The target is a bacterial polyketide cyclase.

Target sequence: MTEPNGHHPLKSLAQSGSCQFTTRTPTIERQRTADEMPRSVHNVDQETLSATLSVAAPAAKVFAVLADPTSHSAIDGTGWIQKCVDLTPLTEVGQIFRMDMYHANHPNGDYKVVNKVDVLDPQRAIGWLTGHEKDDGQLEFGGWSWRYDLVPLGPSETEVTLTYDWSAVPRFRREHIQFPPFGPDHLTNSLHHLAELAG

Starting nanobody, numbered sequentially rather than by an antibody scheme: QVQLQESGGGLVQAGGSLRLSCTYSGQLLNVDIAGWFRQAPGKERETVATIRIDDGSTQYADAVKGRFTISRDNAKDTVYLEMNSLKPEDTAVYYCASILDPALPGGAVNWGQGTQVTVSS

This is the structural model for those sequences.
């Protein structure tokens, strides 16, 4: 999604080797019938969204940034990630890492998520499921996932694809919650931030 | 869309009691967490009490523990806040909310319109 840069979401510079990041700040569907693609086809079939960017860094360096959860607040294109709670690098499928989050629509603004690594192929792919931790410690995942795929294009150039996939979200939730829950620039903003960190 | 209707607010003297109700137009059983929140003039919105719909477990702000009780009636799709021993600092607009998935940011929460509670000193 390549929205024009009509604003510069100024990223707050609260990075000191931690996850803390304070940028808060810059349907689908719809259509008239005959002039656009049928809405029912779009709505029924759309369960993923992807963006791709060429990053001027080796795949190993791009992967190292993604596998460091303390970098995720600086990557995040929405500004929702405030800090990483778990500081351990991501090295294996099943690994859990937790983030403190902010969004104005949450009841107190602040909320917490838990992530579970579901894809880790060194220098080629990394991804995770997102959910929350109940008071008794039980983890519940909502059915959406994040995945980065890395394709080396040369010794200092990597093609990175970020995919948000909500295909496993239960039908009731998808009928009452807009997916994706973020604006059209989020994926591309995250990729640009990743490129800055890895470059 | 889940719609929320609040009732039960009003004016009460310090030491008095009120019971707030929030009726959900969808089905309460489809909600993960329901709760009551309040905002006093010039202050940020704060949590008062929450209840997990599946098992009935509750959480309370320290300022209201022992005085307020949250409960649910799944058959009536209604959540209650029983407020006792009210103090002037409890004066606020009280909102009910539903959280369909606590890990989702912008689309996970539905808010009621708010009901005023005023505790006279």
């Amino acid at each position: 999604m390549t929205e024009p840069n009509g604003h510069h979401p100024l990223k707050s510079l609260a990075q000191s080797g931690s996850c803390q990041f304070t940028t808060r700040t810059p349907t689908i569907e719809r259509q008239r019938t005959a002039d656009e693609m049928p809405r029912s086809v779009h709505n029924v079939d759309q369960e993923t969204l992807s963006a791709t960017l060429s990053v001027a860094a080796p795949a190993a360096k791009v992967f190292a940034v993604l596998a460091d959860p303390t970098s995720h607040s600086a990557i995040d294109g929405t500004g929702w990630i405030q800090k990483c709670v778990d500081l351990t690098p991501l090295t294996e499928v099943g690994q859990i890492f937790r983030m403190d989050m902010y969004h104005a629509n949450h009841p107190n603004g602040d909320y917490k998520v838990v992530n579970k690594v579901d894809v880790l192929d060194p220098q080629r792919a990394i991804g995770w499921l997102t959910g929350h931790e109940k008071d008794d410690g039980q983890l519940e995942f909502g059915g959406w996932s994040w995945r980065y795929d890395l394709v080396p294009l040369g010794p200092s150039e990597t093609e990175v694809t970020l995919t948000y996939d909500w295909s496993a979200v239960p039908r009731f939730r998808r009928e009452h919650i807009q997916f994706p829950p973020f604006g059209p620039d989020h994926l591309t903003n995250s990729l640009h931030h990743l490129a800055e960190l890895a470059g | 869309q889940v719609q929320l209707q609040e009732s039960g607010g009003g004016l009460v003297q310090a030491g008095g009691s009120l019971r707030l109700s929030c009726t959900y137009s969808g089905q309460l059983l489809n909600v993960d967490i329901a709760g009551w929140f309040r905002q006093a003039p010039g202050k940020e919105r704060e949590t008062v009490a929450t209840i997990r719909i599946d098992d009935g477990s509750t959480q309370y702000a320290d300022a209201v523990k022992g005085r307020f009780t949250i409960s649910r009636d799944n058959a009536k799709d209604t959540v209650y806040l029983e407020m006792n021993s009210l103090k002037p600092e409890d004066t606020a607009v009280y909102y009910c909310a539903s959280i369909l998935d606590p890990a989702l940011p912008g689309g996970a929460v539905n808010w009621g319109q708010g009901t005023q509670v005023t505790v006279s000193s």

None of these binders has been made or tested, so every structure and every effect on binding is a computed prediction.

## Mutant 1: A103Y

We begin with A103Y in the nanobody's CDR3, which is predicted to bind far more weakly than the starting design. The alanine rests against the target's G131 and W144. With tyrosine, the complex cannot be modelled reliably, so we have no new contacts to inspect. The ring may simply be too big for the site. The starting design remains our incumbent.

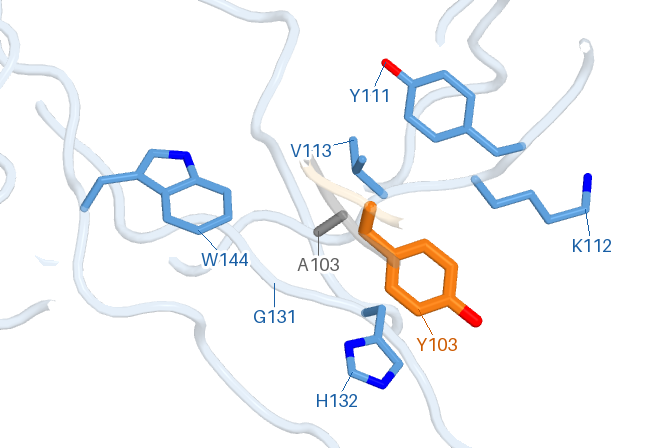
A103Y, with the old side chain in gray, the new one in orange, and target residues including G131, H132 and W144 in blue. Dashes in these pictures mark polar contacts in a single prediction; the description keeps to bonds found in a majority of the models.

## Mutant 2: N30D/I33L/L104V

Together, N30D/I33L/L104V leave predicted binding about the same. In CDR1, residue 30 still touches target F172, and residue 33 makes no lasting contact either way. In CDR3, the shorter valine keeps target W144 and I177, trades F179 for P181, and loses a backbone hydrogen bond to H106. The binder's V2 also picks up target H176. These changes may offset one another, and we keep none of the substitutions.

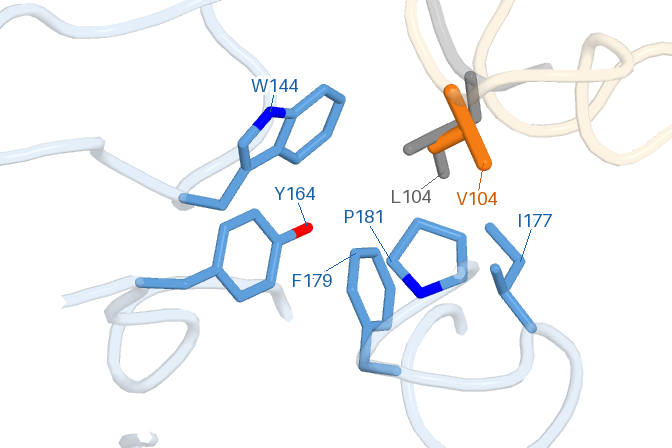
L104V beside target W144, I177, F179 and P181.

## Mutant 3: P102A

With P102A in CDR3, the nanobody is predicted to bind more tightly. Alanine keeps the proline's contact with target H132 but loses its backbone hydrogen bond to target H106. Meanwhile, the binder's D32 gains a salt bridge to target R173. Proline restricts the backbone, so removing it may let the loops settle more favorably. This mutant becomes the incumbent.

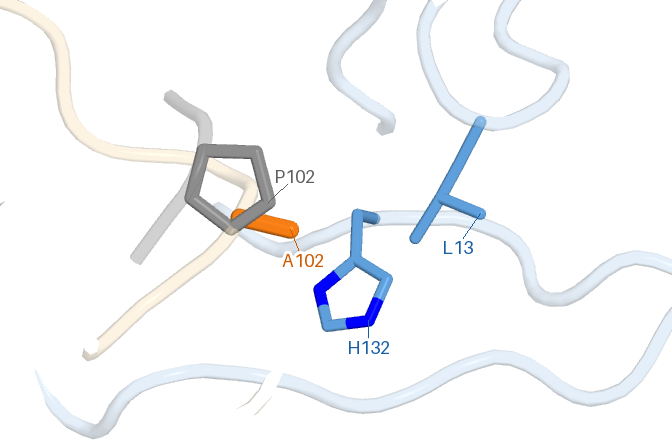
P102A near target L13 and H132, with the old binder overlaid on the new pose.

## Mutant 4: L28I

Next comes L28I in CDR1, and predicted binding is essentially unchanged. Neither leucine nor its isomer makes sustained contact with the target, which probably explains the indifference. The incumbent stays.

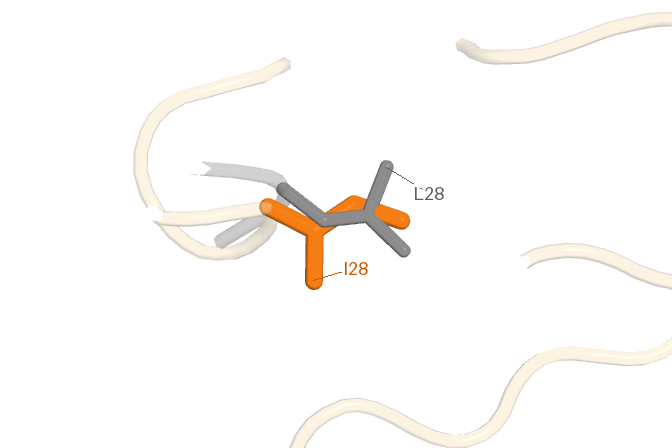
L28I, with no target residue near enough to show.

## Mutant 5: L29S/L100F/A102F

The combination L29S/L100F/A102F is predicted to bind much more weakly. In the incumbent, CDR1's L29 has no stable partner on the target. In CDR3, L100 lies against target H176 and I177 and makes a backbone hydrogen bond to R173, while A102 touches target H132. The mutant gives no trustworthy complex. The new rings could crowd the interface, but we cannot single out any substitution, and we discard all three.

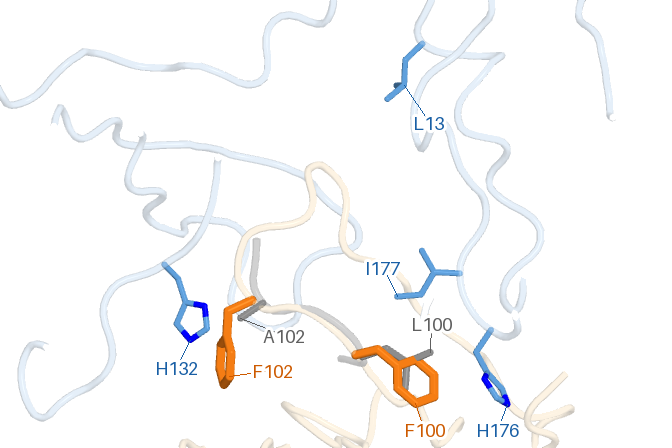
L100F/A102F near target L13, H132, H176 and I177.

## Mutant 6: L28I/R52W/Q59K

Now take L28I/R52W/Q59K, which is predicted to bind more tightly. In CDR2, the old arginine has a hydrogen bond to target H132 and a salt bridge to target E140, but it also holds a positive charge against target K134. Tryptophan gives up those polar bonds, removes the like-charge pairing, and lies against H132 and K134.

Lysine at 59 turns a glancing contact with target D135 into a salt bridge. The binder's D55 gains a bridge to target K134, although its L100 loses target H176. Residue 28 still has no steady contact, and L28I alone is neutral, so better charge matching by the CDR2 pair is a plausible explanation. All three substitutions pass into the new incumbent.

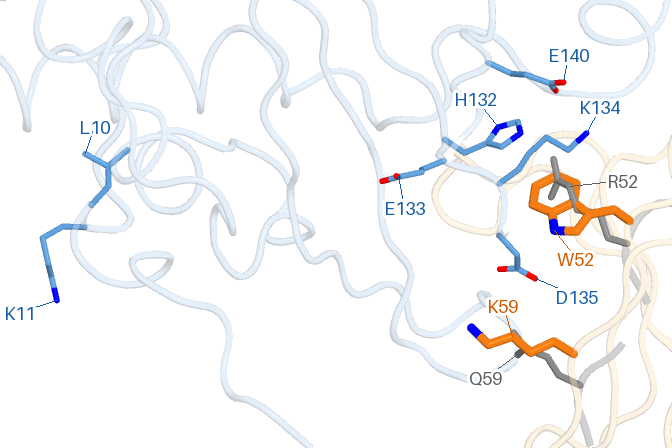
R52W/Q59K with target H132, K134, D135 and E140.

## Mutant 7: G106S

G106S, in CDR3, makes no appreciable difference to predicted binding. Glycine only grazes target H103, N105 and H106, whereas serine meets target W80 and H103 and forms a backbone hydrogen bond to N105. Its neighbors swap partners: the binder's L104 trades target I177 for P181, and its P105 trades target W80 for H106. Contacts seem to be redistributed without net benefit, so glycine stays.

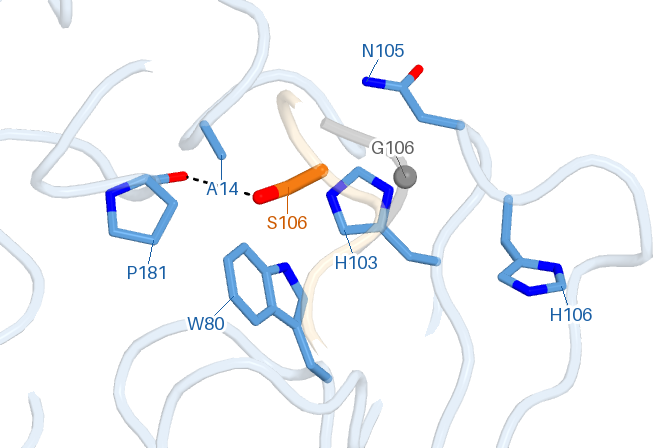
G106S among target W80, H103, N105 and H106.

## Mutant 8: N30D

On its own, N30D is predicted to bind more weakly than the incumbent. This CDR1 residue keeps target F172 and even adds a backbone hydrogen bond to target R173, so the contacts do not explain the loss. The added charge may carry a cost, perhaps masked in mutant 2 by the different surrounding sequence. We retain asparagine.

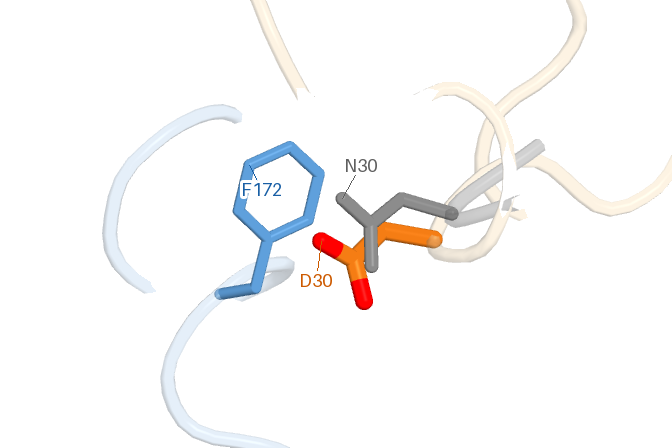
N30D next to target F172.

## Mutant 9: W52L

Back in CDR2, W52L weakens predicted binding. Leucine still touches target K134 but no longer reaches H132. The binder's D55 also loses its salt bridge to K134, while its L100 regains target H176. This suggests that the broad tryptophan ring contributes something beyond removing arginine's charge, and the incumbent keeps it.

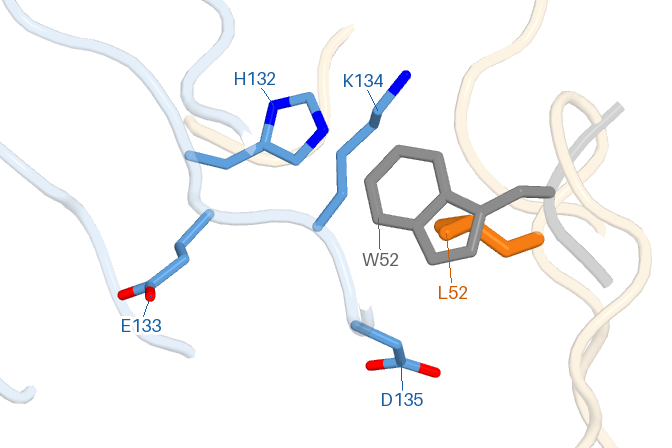
W52L alongside target H132, E133, K134 and D135.

## Mutant 10: N30Y

The N30Y mutant is expected to bind about as tightly as the incumbent. Tyrosine maintains the CDR1 contact with target F172 and adds a backbone hydrogen bond to R173, and the binder's L100 picks up target H176. Aspartate makes that same hydrogen bond, so the bond alone appears to be a poor guide. There seems to be room for a neutral ring here but no reward, and we leave it out.

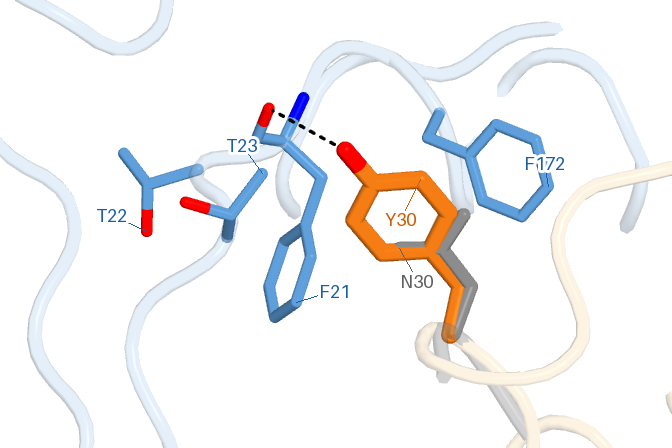
N30Y near target F21, T22, T23 and F172, with the old binder superimposed on the new pose.

## Mutant 11: L104Y

With L104Y in CDR3, the nanobody is predicted to bind far more tightly. Leucine contacts target W144, I177 and F179. Tyrosine leaves W144, spreads across target I177, Q178, F179 and P181, and hydrogen bonds to the backbone of Q178. Elsewhere, the binder's L100 gains target F172 and its G106 gains a backbone hydrogen bond to target Y111, while its P105 loses target H103.

A ring with a polar tip probably suits this patch because it can cover nonpolar surface and also bond to exposed backbone, which the side chains of leucine and valine cannot. This is our new incumbent.

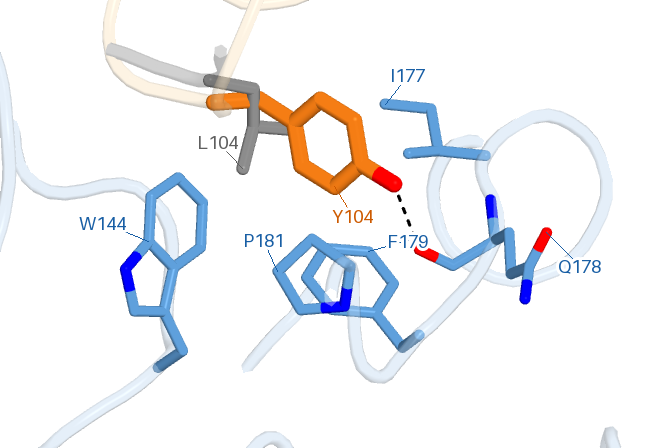
L104Y with target W144, I177, Q178, F179 and P181.

## Mutant 12: A103V

A103V is predicted to bind much more weakly. Valine keeps this CDR3 position's contacts with target G131 and W144 and adds V113 and H132, but the binder's G106 loses its hydrogen bond to target Y111. Taken with A103Y, this suggests a tight recess where extra contacts mean crowding. Alanine stays.

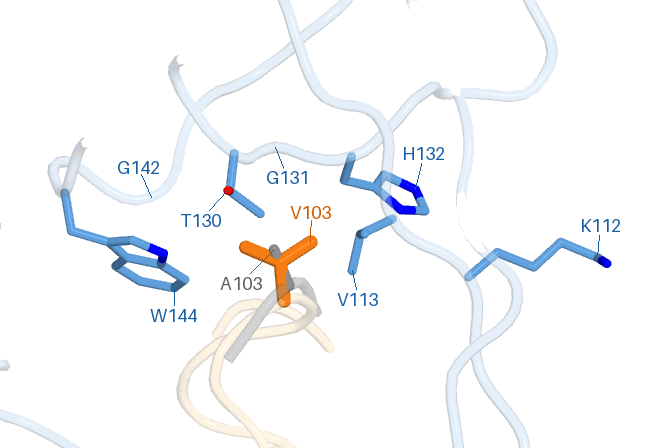
A103V among target V113, G131, H132 and W144.

## Mutant 13: I99Y

With I99Y, predicted binding falls sharply. The CDR3 isoleucine sits against target P107, and tyrosine retains that contact while adding target H106. Those contacts offer no clear reason for the drop, though the larger ring may fit awkwardly against this target loop. The incumbent stands.

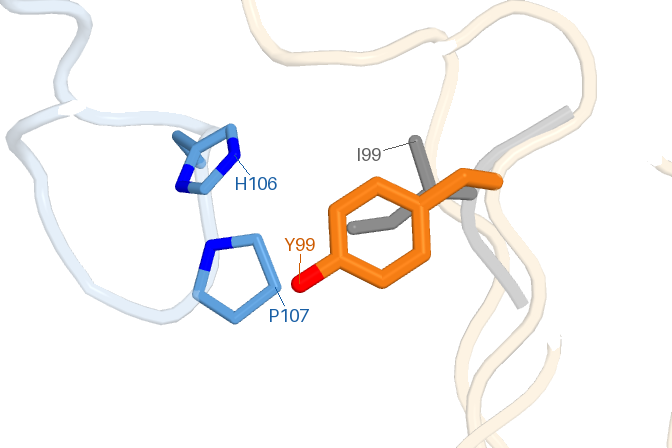
I99Y beside target H106 and P107.

## Mutant 14: P105V

For P105V in CDR3, the prediction is far weaker binding. Proline touches target W80 and P181; valine keeps W80 but exchanges P181 for target H103 and Y111. The effects spread along the binder's loop: Y104 loses its packing against target Q178, G106 its hydrogen bond to target Y111, and A108 its contact with target I177. Proline's rigidity probably holds this stretch in shape, and we keep it.

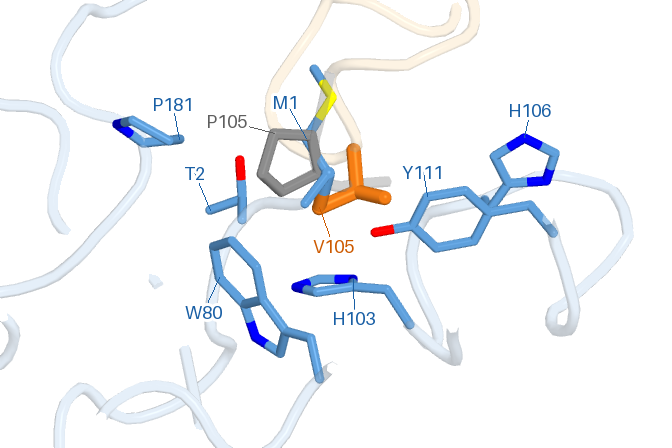
P105V near target W80, H103, Y111 and P181.

## Mutant 15: D101W

The D101W mutant is predicted to bind far more weakly. This CDR3 aspartate lies against target W144 and R173 and forms a salt bridge with the arginine. Tryptophan reaches further, to target G142, V169, I177 and F179, but cannot make that bridge. The binder's N30 also loses its backbone hydrogen bond to R173. Extra nonpolar contact apparently cannot replace the charge pair, and bulk may add to the cost. Aspartate remains.

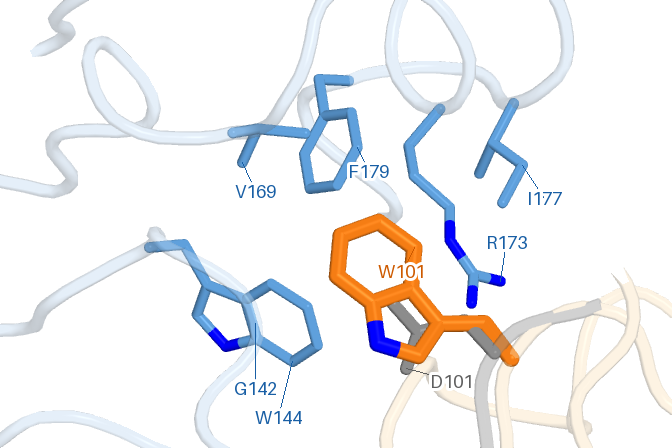
D101W with target W144, V169, R173, I177 and F179.

## Mutant 16: V109F

V109F, near the end of CDR3, greatly weakens predicted binding. Both side chains touch target P107, but with phenylalanine the nanobody shifts on the target. The binder's I99 loses P107, and its L100 loses target F172. The ring may be levering the partners out of alignment, and we keep valine.

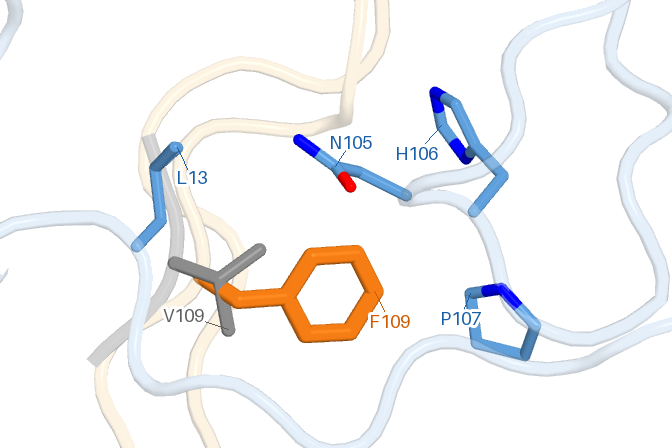
V109F near target L13, N105, H106 and P107, with the old binder overlaid on the new pose.

## The resulting design

The best design overall is mutant 11, carrying L28I/R52W/Q59K/P102A/L104Y. It is predicted to bind far more tightly than the starting nanobody, and its interface is modelled with confidence.

Final sequence: QVQLQESGGGLVQAGGSLRLSCTYSGQILNVDIAGWFRQAPGKERETVATIWIDDGSTKYADAVKGRFTISRDNAKDTVYLEMNSLKPEDTAVYYCASILDAAYPGGAVNWGQGTQVTVSS

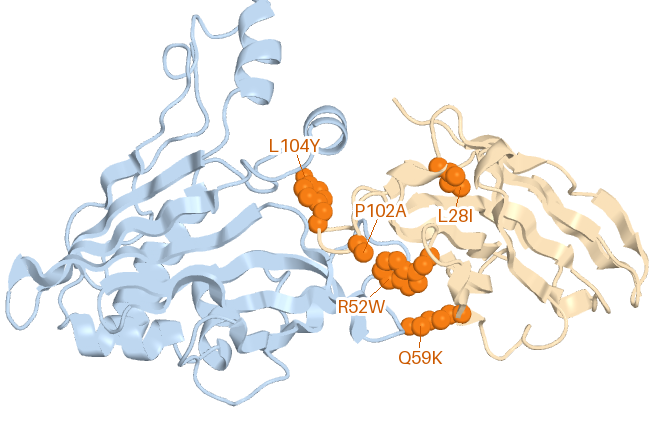
The whole final complex, with the target in pale blue, the binder in pale orange, and side chains that differ from the start as orange spheres.

So what does this target want? The predictions favor a closely fitted CDR3. They prefer tyrosine at binder position 104, covering the target's I177 to P181 loop and bonding to its backbone, and aspartate at 101, joining the binder's D32 against target R173. They favor alanine at 102 and 103 but proline at 105, so the value of rigidity seems to depend on its place in the loop.

In CDR2, they favor tryptophan at 52 against target H132 and K134, in a setting of complementary charges: the binder's D54 and D55 face target K134, and its K59 faces target D135. Around target P107, they prefer the binder's aliphatic I99 and V109, alongside its framework residues F37 and W111.

The predictions argue against enlarging binder residue 103, putting aromatic rings at 99 or 109, trading the charge at 101 for bulk, or adding aspartate at 30. On this surface, touching more of the target is no guarantee of tighter predicted binding.